Client: My target is SpoVG, a putative bacterial septation protein. Where does the 69-residue minibinder sit on it?

Target: MQITDVRIKLLNIDNRLKAIASVTFDDEIVIHDIKVIEGEEGLFLAMPSRKVGNDRYRDIAHPISSPAREKIETAVINKYNEEFEKQSSVETEPVTEENMETAENENE

Starting binder: SIPEFIRYIVKYFLYRRLGFRFSDELQDEMVRRAVEAVEREGLEDADEVFDFVWRFLRRTLRDYLRRNQ

Consultant: It lies across strands carrying the target's Ile37, Phe44 and Tyr57, among charged target residues such as Arg16, Arg58, Asp59 and Arg69. Every structure and binding outcome here is computed rather than measured.

Client: If Y12I were adopted in the binder, would it be worth keeping?

Consultant: No, predicted binding declines. Tyr12, on the binder's first helix, rests against the target's Phe44. With isoleucine there is no reliable bound arrangement, so the contacts cannot tell us why.

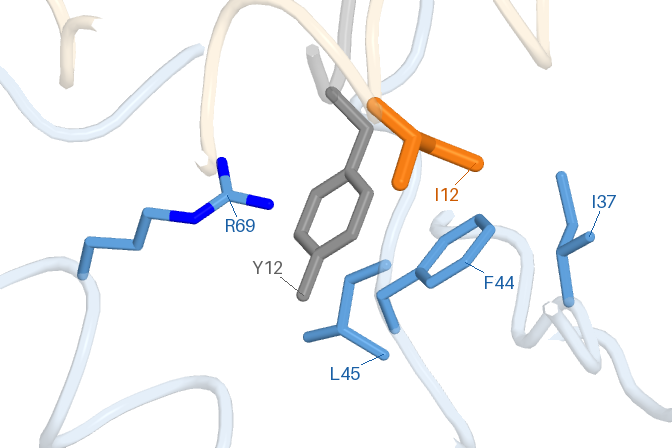
Y12I, with the old side chain in gray, the new in orange, and target residues Ile37, Phe44, Leu45 and Arg69 in blue. These views use one predicted model apiece and draw its polar contacts as dashes; some don't hold up in repeat predictions, and the text doesn't count them.

Client: Before I put F5K on the order sheet, does it hurt binding?

Consultant: Yes, binding is expected to suffer. The first helix's Phe5 lies against the target's Arg16 and Ile37, and the lysine candidate cannot be placed with confidence. A positive charge probably suits neither neighbour.

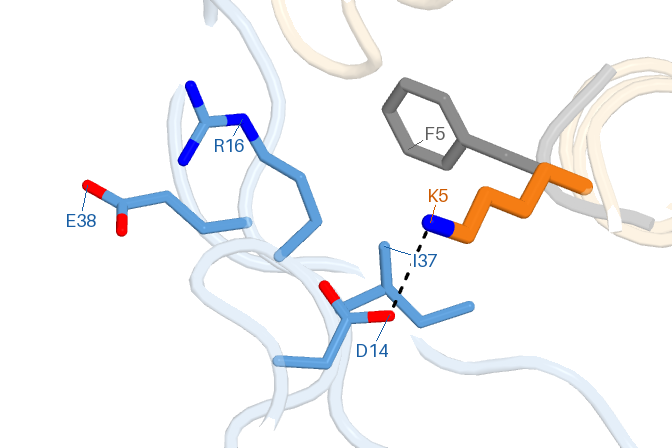
F5K beside target residues Asp14, Arg16, Ile37 and Glu38.

Client: What consequence does A46S have?

Consultant: Essentially none for predicted binding. The binder's Ala46, on the third helix, only grazes the target's Arg16. Serine makes fuller contact without evident benefit, so the starting design remains the baseline.

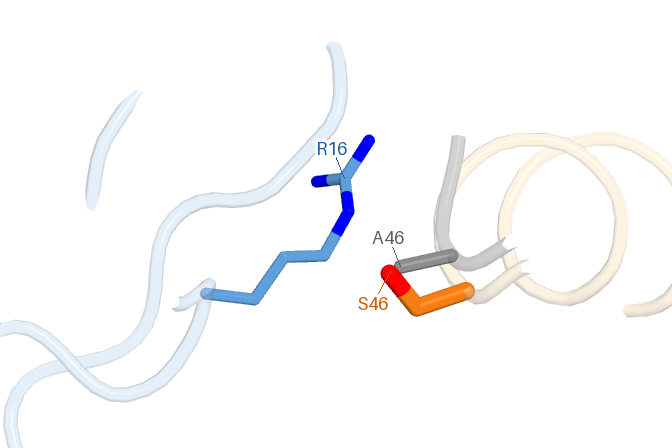
A46S beside the target's Arg16.

Client: Does Y8I favour or disfavour binding?

Consultant: It favours predicted binding and enters the baseline. On the first helix, isoleucine keeps tyrosine's contacts with the target's Ile37, Phe44 and Ala46, giving up Lys35. The binder's Glu4 and Arg7 gain contacts along the target's Tyr57 and Arg58, while its Gln27 and Phe50 lose touch with the target's Tyr57 and Glu40. A smaller hydrophobic side chain may let the helix settle differently.

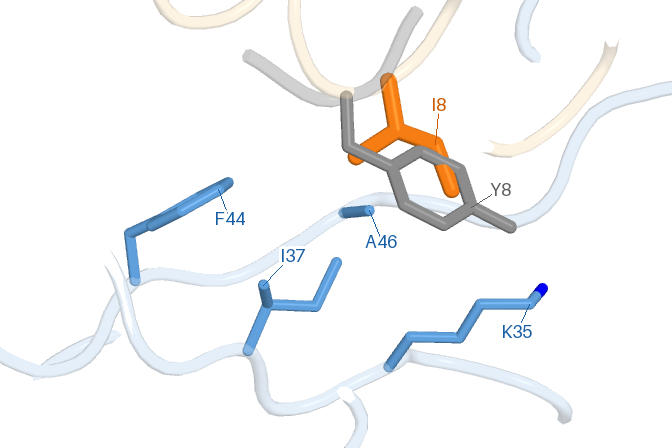
Y8I among target residues Lys35, Ile37, Phe44 and Ala46.

Client: Would F20E be worth keeping?

Consultant: No, modelled binding declines. Phe20, in a binder loop, covers the target's Ser65, Ser66 and Arg69. Glutamate forms a salt bridge with that arginine, but this apparently cannot replace the ring's broad packing.

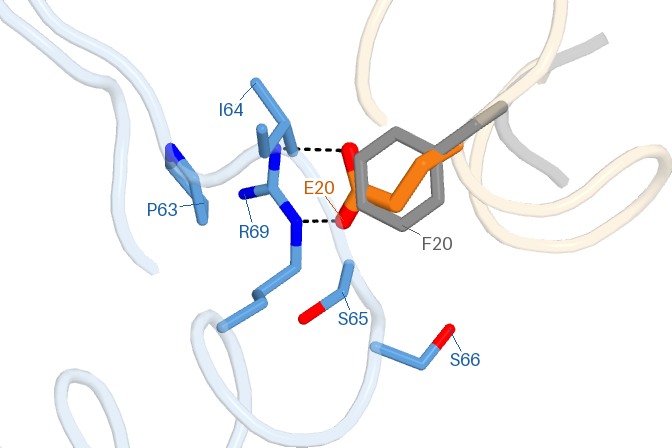
F20E near target residues Pro63 to Ser66 and Arg69.

Client: Before I order D47N, does it hurt?

Consultant: No, it is predicted to be essentially neutral, and the baseline stands. The third helix's Asp47 pairs with the target's Arg16, whereas asparagine merely brushes that residue and the target's Asp14. This salt bridge seems dispensable.

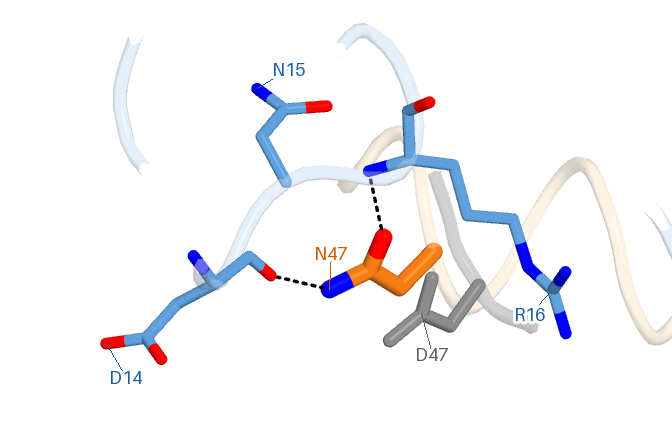
D47N beside target residues Asp14, Asn15 and Arg16.

Client: What does R7Y do to binding?

Consultant: Predicted binding becomes much stronger, making this the baseline. The first helix's Arg7 lies along the target's Tyr57 and Arg58, with a hydrogen bond to the Tyr57 backbone and a salt bridge to Asp59. Tyrosine keeps the packing and instead hydrogen-bonds to both backbone and side chain of Asp59. Its rigid ring plausibly holds the hydroxyl just where those partners meet.

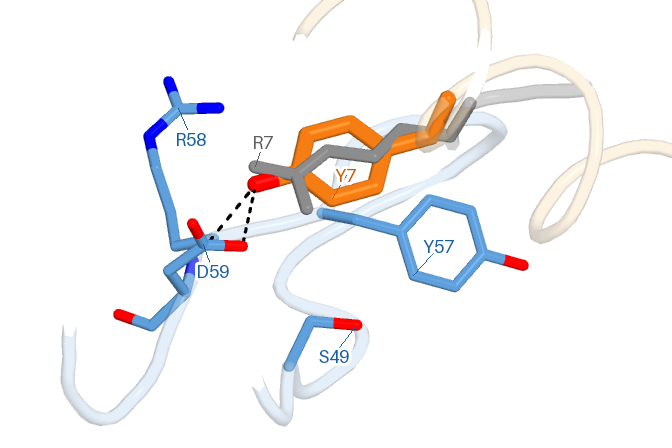
R7Y with target residues Ser49, Tyr57, Arg58 and Asp59.

Client: Comment on whether D28T favours binding.

Consultant: It disfavours binding in the prediction. Asp28, on the binder's second helix, touches the target's Arg56 and pairs with Arg58. Threonine makes no lasting contact, and the binder's Asp24 also loses its salt bridge to Arg58, suggesting that the two aspartates work together.

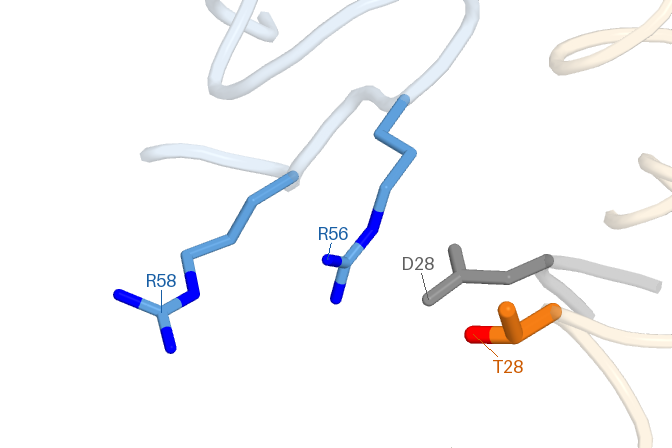
D28T near target residues Arg56 and Arg58.

Client: Would D28Y and F50Q together be worth adopting?

Consultant: Not especially; computed binding barely changes, so neither is kept. The binder's Tyr28 meets the target's Val52 and Arg56, and replaces the Arg58 salt bridge with a hydrogen bond. On the third helix, Gln50 gives up phenylalanine's contacts with the target's Gly39, Glu40 and Phe44 but hydrogen-bonds to its Arg16. A gain might offset a loss, though the pair cannot show that.

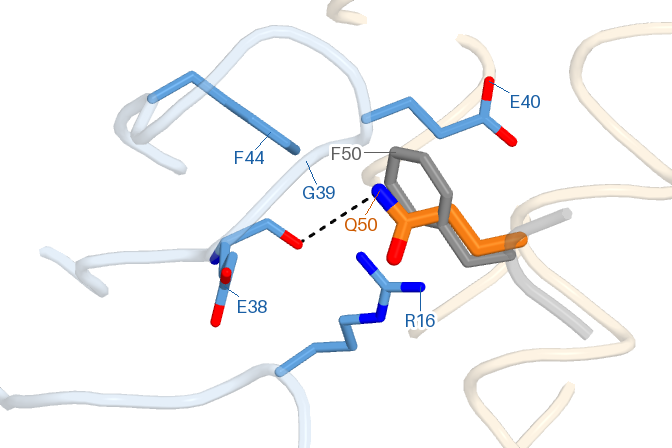
F50Q with target residues Arg16, Gly39, Glu40 and Phe44.

Client: Before Y12P goes on the order sheet, does it harm binding?

Consultant: Yes, predicted binding suffers. Proline still touches the target's Phe44, but the binder's Ile8 no longer does. Lacking a backbone amide hydrogen, proline may distort the first helix.

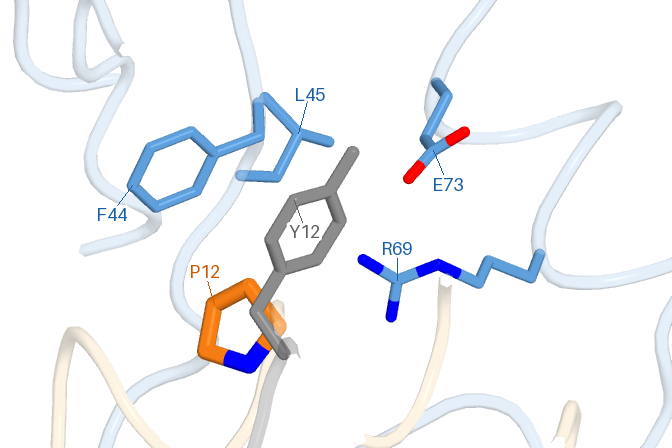
Y12P near target residues Phe44, Leu45, Arg69 and Glu73.

Client: What is the consequence of D28H?

Consultant: Binding is expected to weaken. Histidine hydrogen-bonds to the target's Arg56, but binder positions 24 and 28 both lose their salt bridges to the target's Arg58. That echoes threonine, whereas the neutral tyrosine candidate retains the bridge from Asp24.

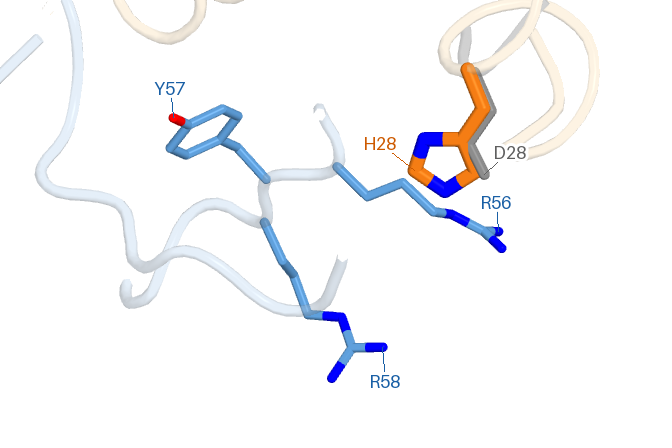
D28H beside target residues Arg56, Tyr57 and Arg58.

Client: Do L14M and F20Y together favour or disfavour binding?

Consultant: They do neither in the prediction, and the baseline stays. Position 14, on the first helix, has no persistent target contact with either side chain. The binder's Tyr20 keeps most of phenylalanine's packing and adds a hydrogen bond to the target's Arg69, so another aromatic ring seems tolerated.

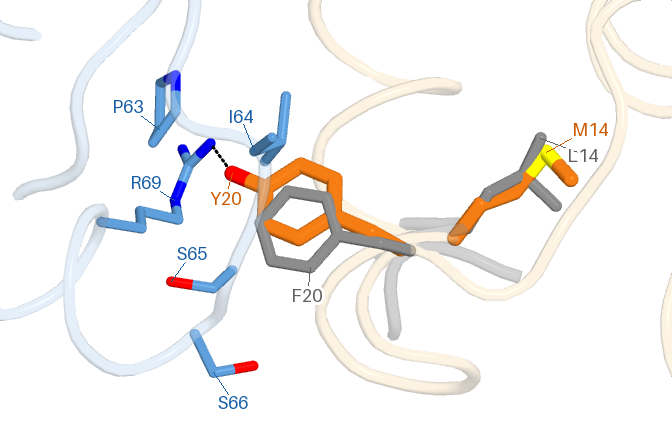
F20Y and L14M, with target residues Pro63 to Ser66 and Arg69.

Client: If Y12E were adopted, would it be worth keeping?

Consultant: Yes, predicted binding improves, and it joins the baseline. Glutamate preserves contact with the target's Phe44 and adds a salt bridge to its Arg69, while the binder's Tyr15 gains a hydrogen bond to the target's Ser66. These gains apparently outweigh the like charge of the target's nearby Glu73.

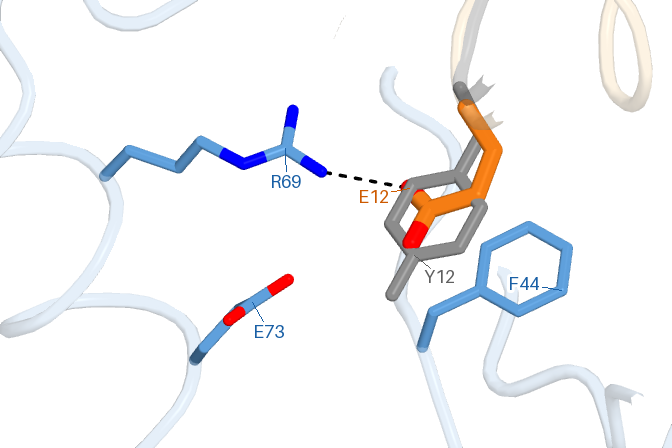
Y12E with target residues Phe44, Arg69 and Glu73.

Client: Before I order E4N with A46S, does the pair hurt?

Consultant: No, it is predicted to help, and both mutations carry forward. On the first helix, Asn4 hydrogen-bonds to the target's Ser49 and touches its Tyr57, just as glutamate does. The binder's Ser46 gains a hydrogen bond to the target's Asp14. A46S alone is neutral on the starting design, but this baseline differs, so neither mutation can take sole credit.

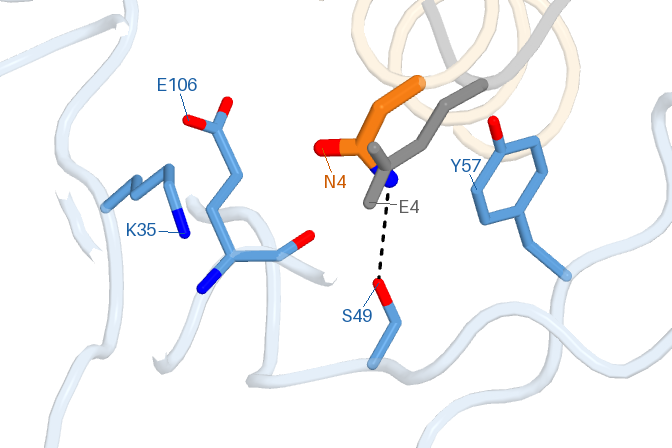
E4N near target residues Lys35, Ser49 and Tyr57.

Client: How does F50I affect binding?

Consultant: Modelled binding becomes weaker. The binder's Phe50 spans the target's Arg16, Gly39, Glu40 and Phe44, while isoleucine reaches only Arg16. New polar contacts elsewhere, including to the target's Glu41, apparently fail to compensate. Glutamine's similar loss of reach comes with a hydrogen bond and a partner mutation, which may explain the difference.

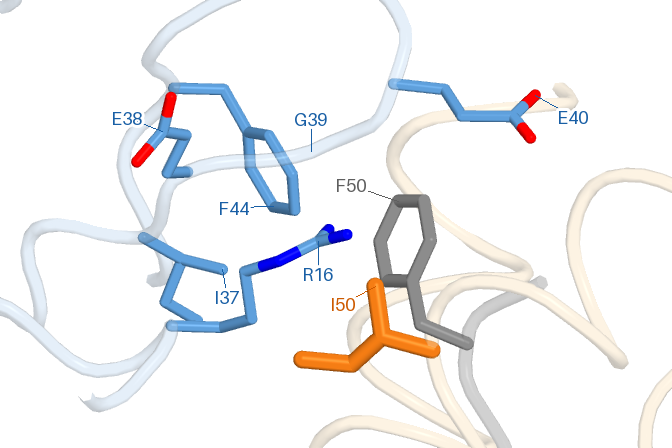
F50I among target residues Arg16, Gly39, Glu40 and Phe44.

Client: Comment on whether N4L with F5N favours binding.

Consultant: The pair disfavours predicted binding. The binder positions trade partners: Leu4 leaves the target's Ser49 and Tyr57 for its Arg16 and Ile37, while Asn5 moves from Arg16 to Tyr57. This suggests a shifted helix, though the blame cannot be divided.

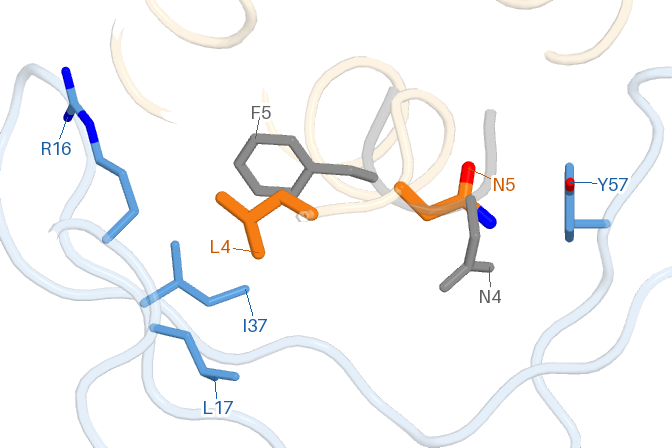
N4L and F5N near target residues Arg16, Ile37 and Tyr57, with the old binder laid onto the new pose.

Client: Would Y7I be worth adopting?

Consultant: No, computed binding declines sharply. Isoleucine holds on to the target's Tyr57 but loses its Arg58 and both hydrogen bonds to its Asp59. Hydrophobic bulk alone seems a poor substitute for tyrosine's reach and hydroxyl.

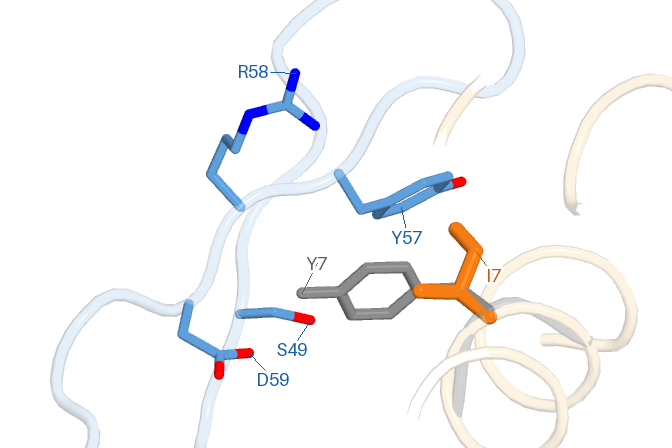
Y7I with target residues Ser49, Tyr57, Arg58 and Asp59.

Client: Before I order F5V, does it hurt binding?

Consultant: Yes, binding is predicted to suffer. The binder's Phe5 leans on the target's Arg16, which valine seems too short to reach. The neighbouring Asn4 also loses its hydrogen bond to the target's Ser49.

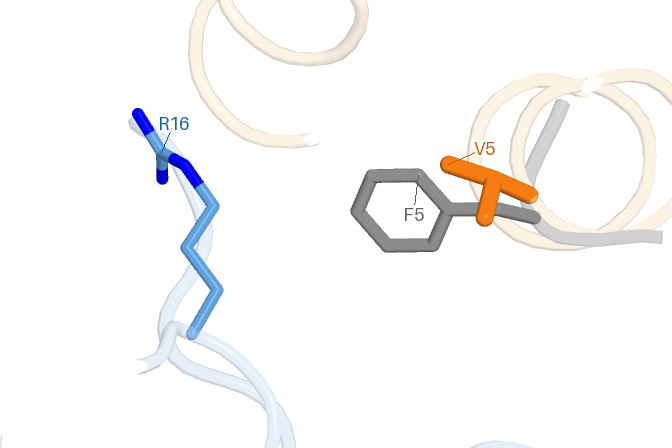
F5V beside the target's Arg16.

Client: What consequence does E12I have?

Consultant: Predicted binding becomes much weaker. Isoleucine still meets the target's Phe44 but cannot form glutamate's salt bridge to its Arg69, and the binder's Lys11 and Phe50 lose some packing too. Touching Phe44 is apparently not enough here.

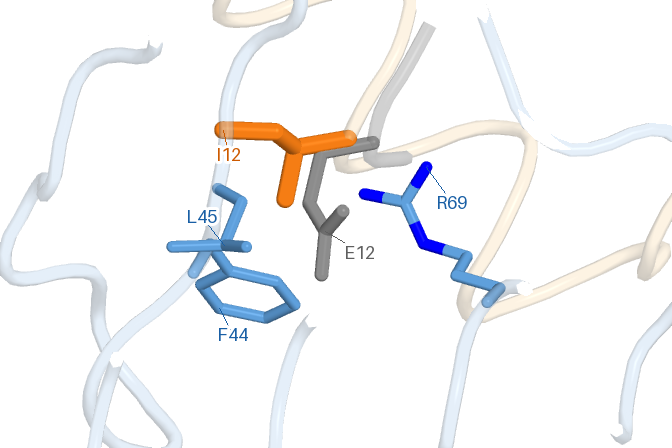
E12I near target residues Phe44, Leu45 and Arg69.

Client: Which candidate is best overall?

Consultant: The one carrying E4N, R7Y, Y8I, Y12E and A46S. Its interface is confidently modelled, and its predicted binding is far better than the starting design's.

Final binder: SIPNFIYIIVKEFLYRRLGFRFSDELQDEMVRRAVEAVEREGLEDSDEVFDFVWRFLRRTLRDYLRRNQ

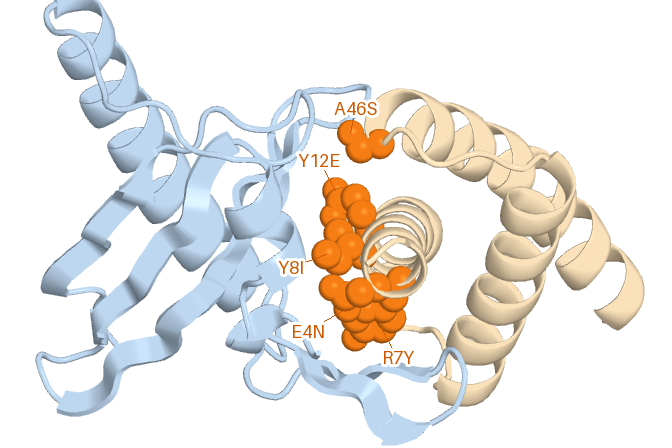
The final complex, with the target in pale blue, the binder in pale orange, and side chains that differ from the start as orange spheres.

Client: So what does this target want from a binder?

Consultant: The predictions favour a first helix that combines packing with well-placed polar groups. That means Tyr7 hydrogen-bonding to the target's Asp59, compact Ile8 against its Phe44 and Ala46, Glu12 pairing with its Arg69, and Phe5 against its Arg16. The binder's Asn4 and Ser46 are favoured as a pair.

Around that helix, they favour an aromatic ring at binder position 20, Asp24 and Asp28 facing the target's Arg58, and phenylalanine over isoleucine at binder position 50.

On the binder, they argue against lysine or valine at 5, isoleucine at 7 or 12, proline at 12, and threonine or histidine at 28. Glutamate at 20 is also disfavoured: a salt bridge to the target's Arg69 seems to help from position 12, but not at the cost of the loop's aromatic ring.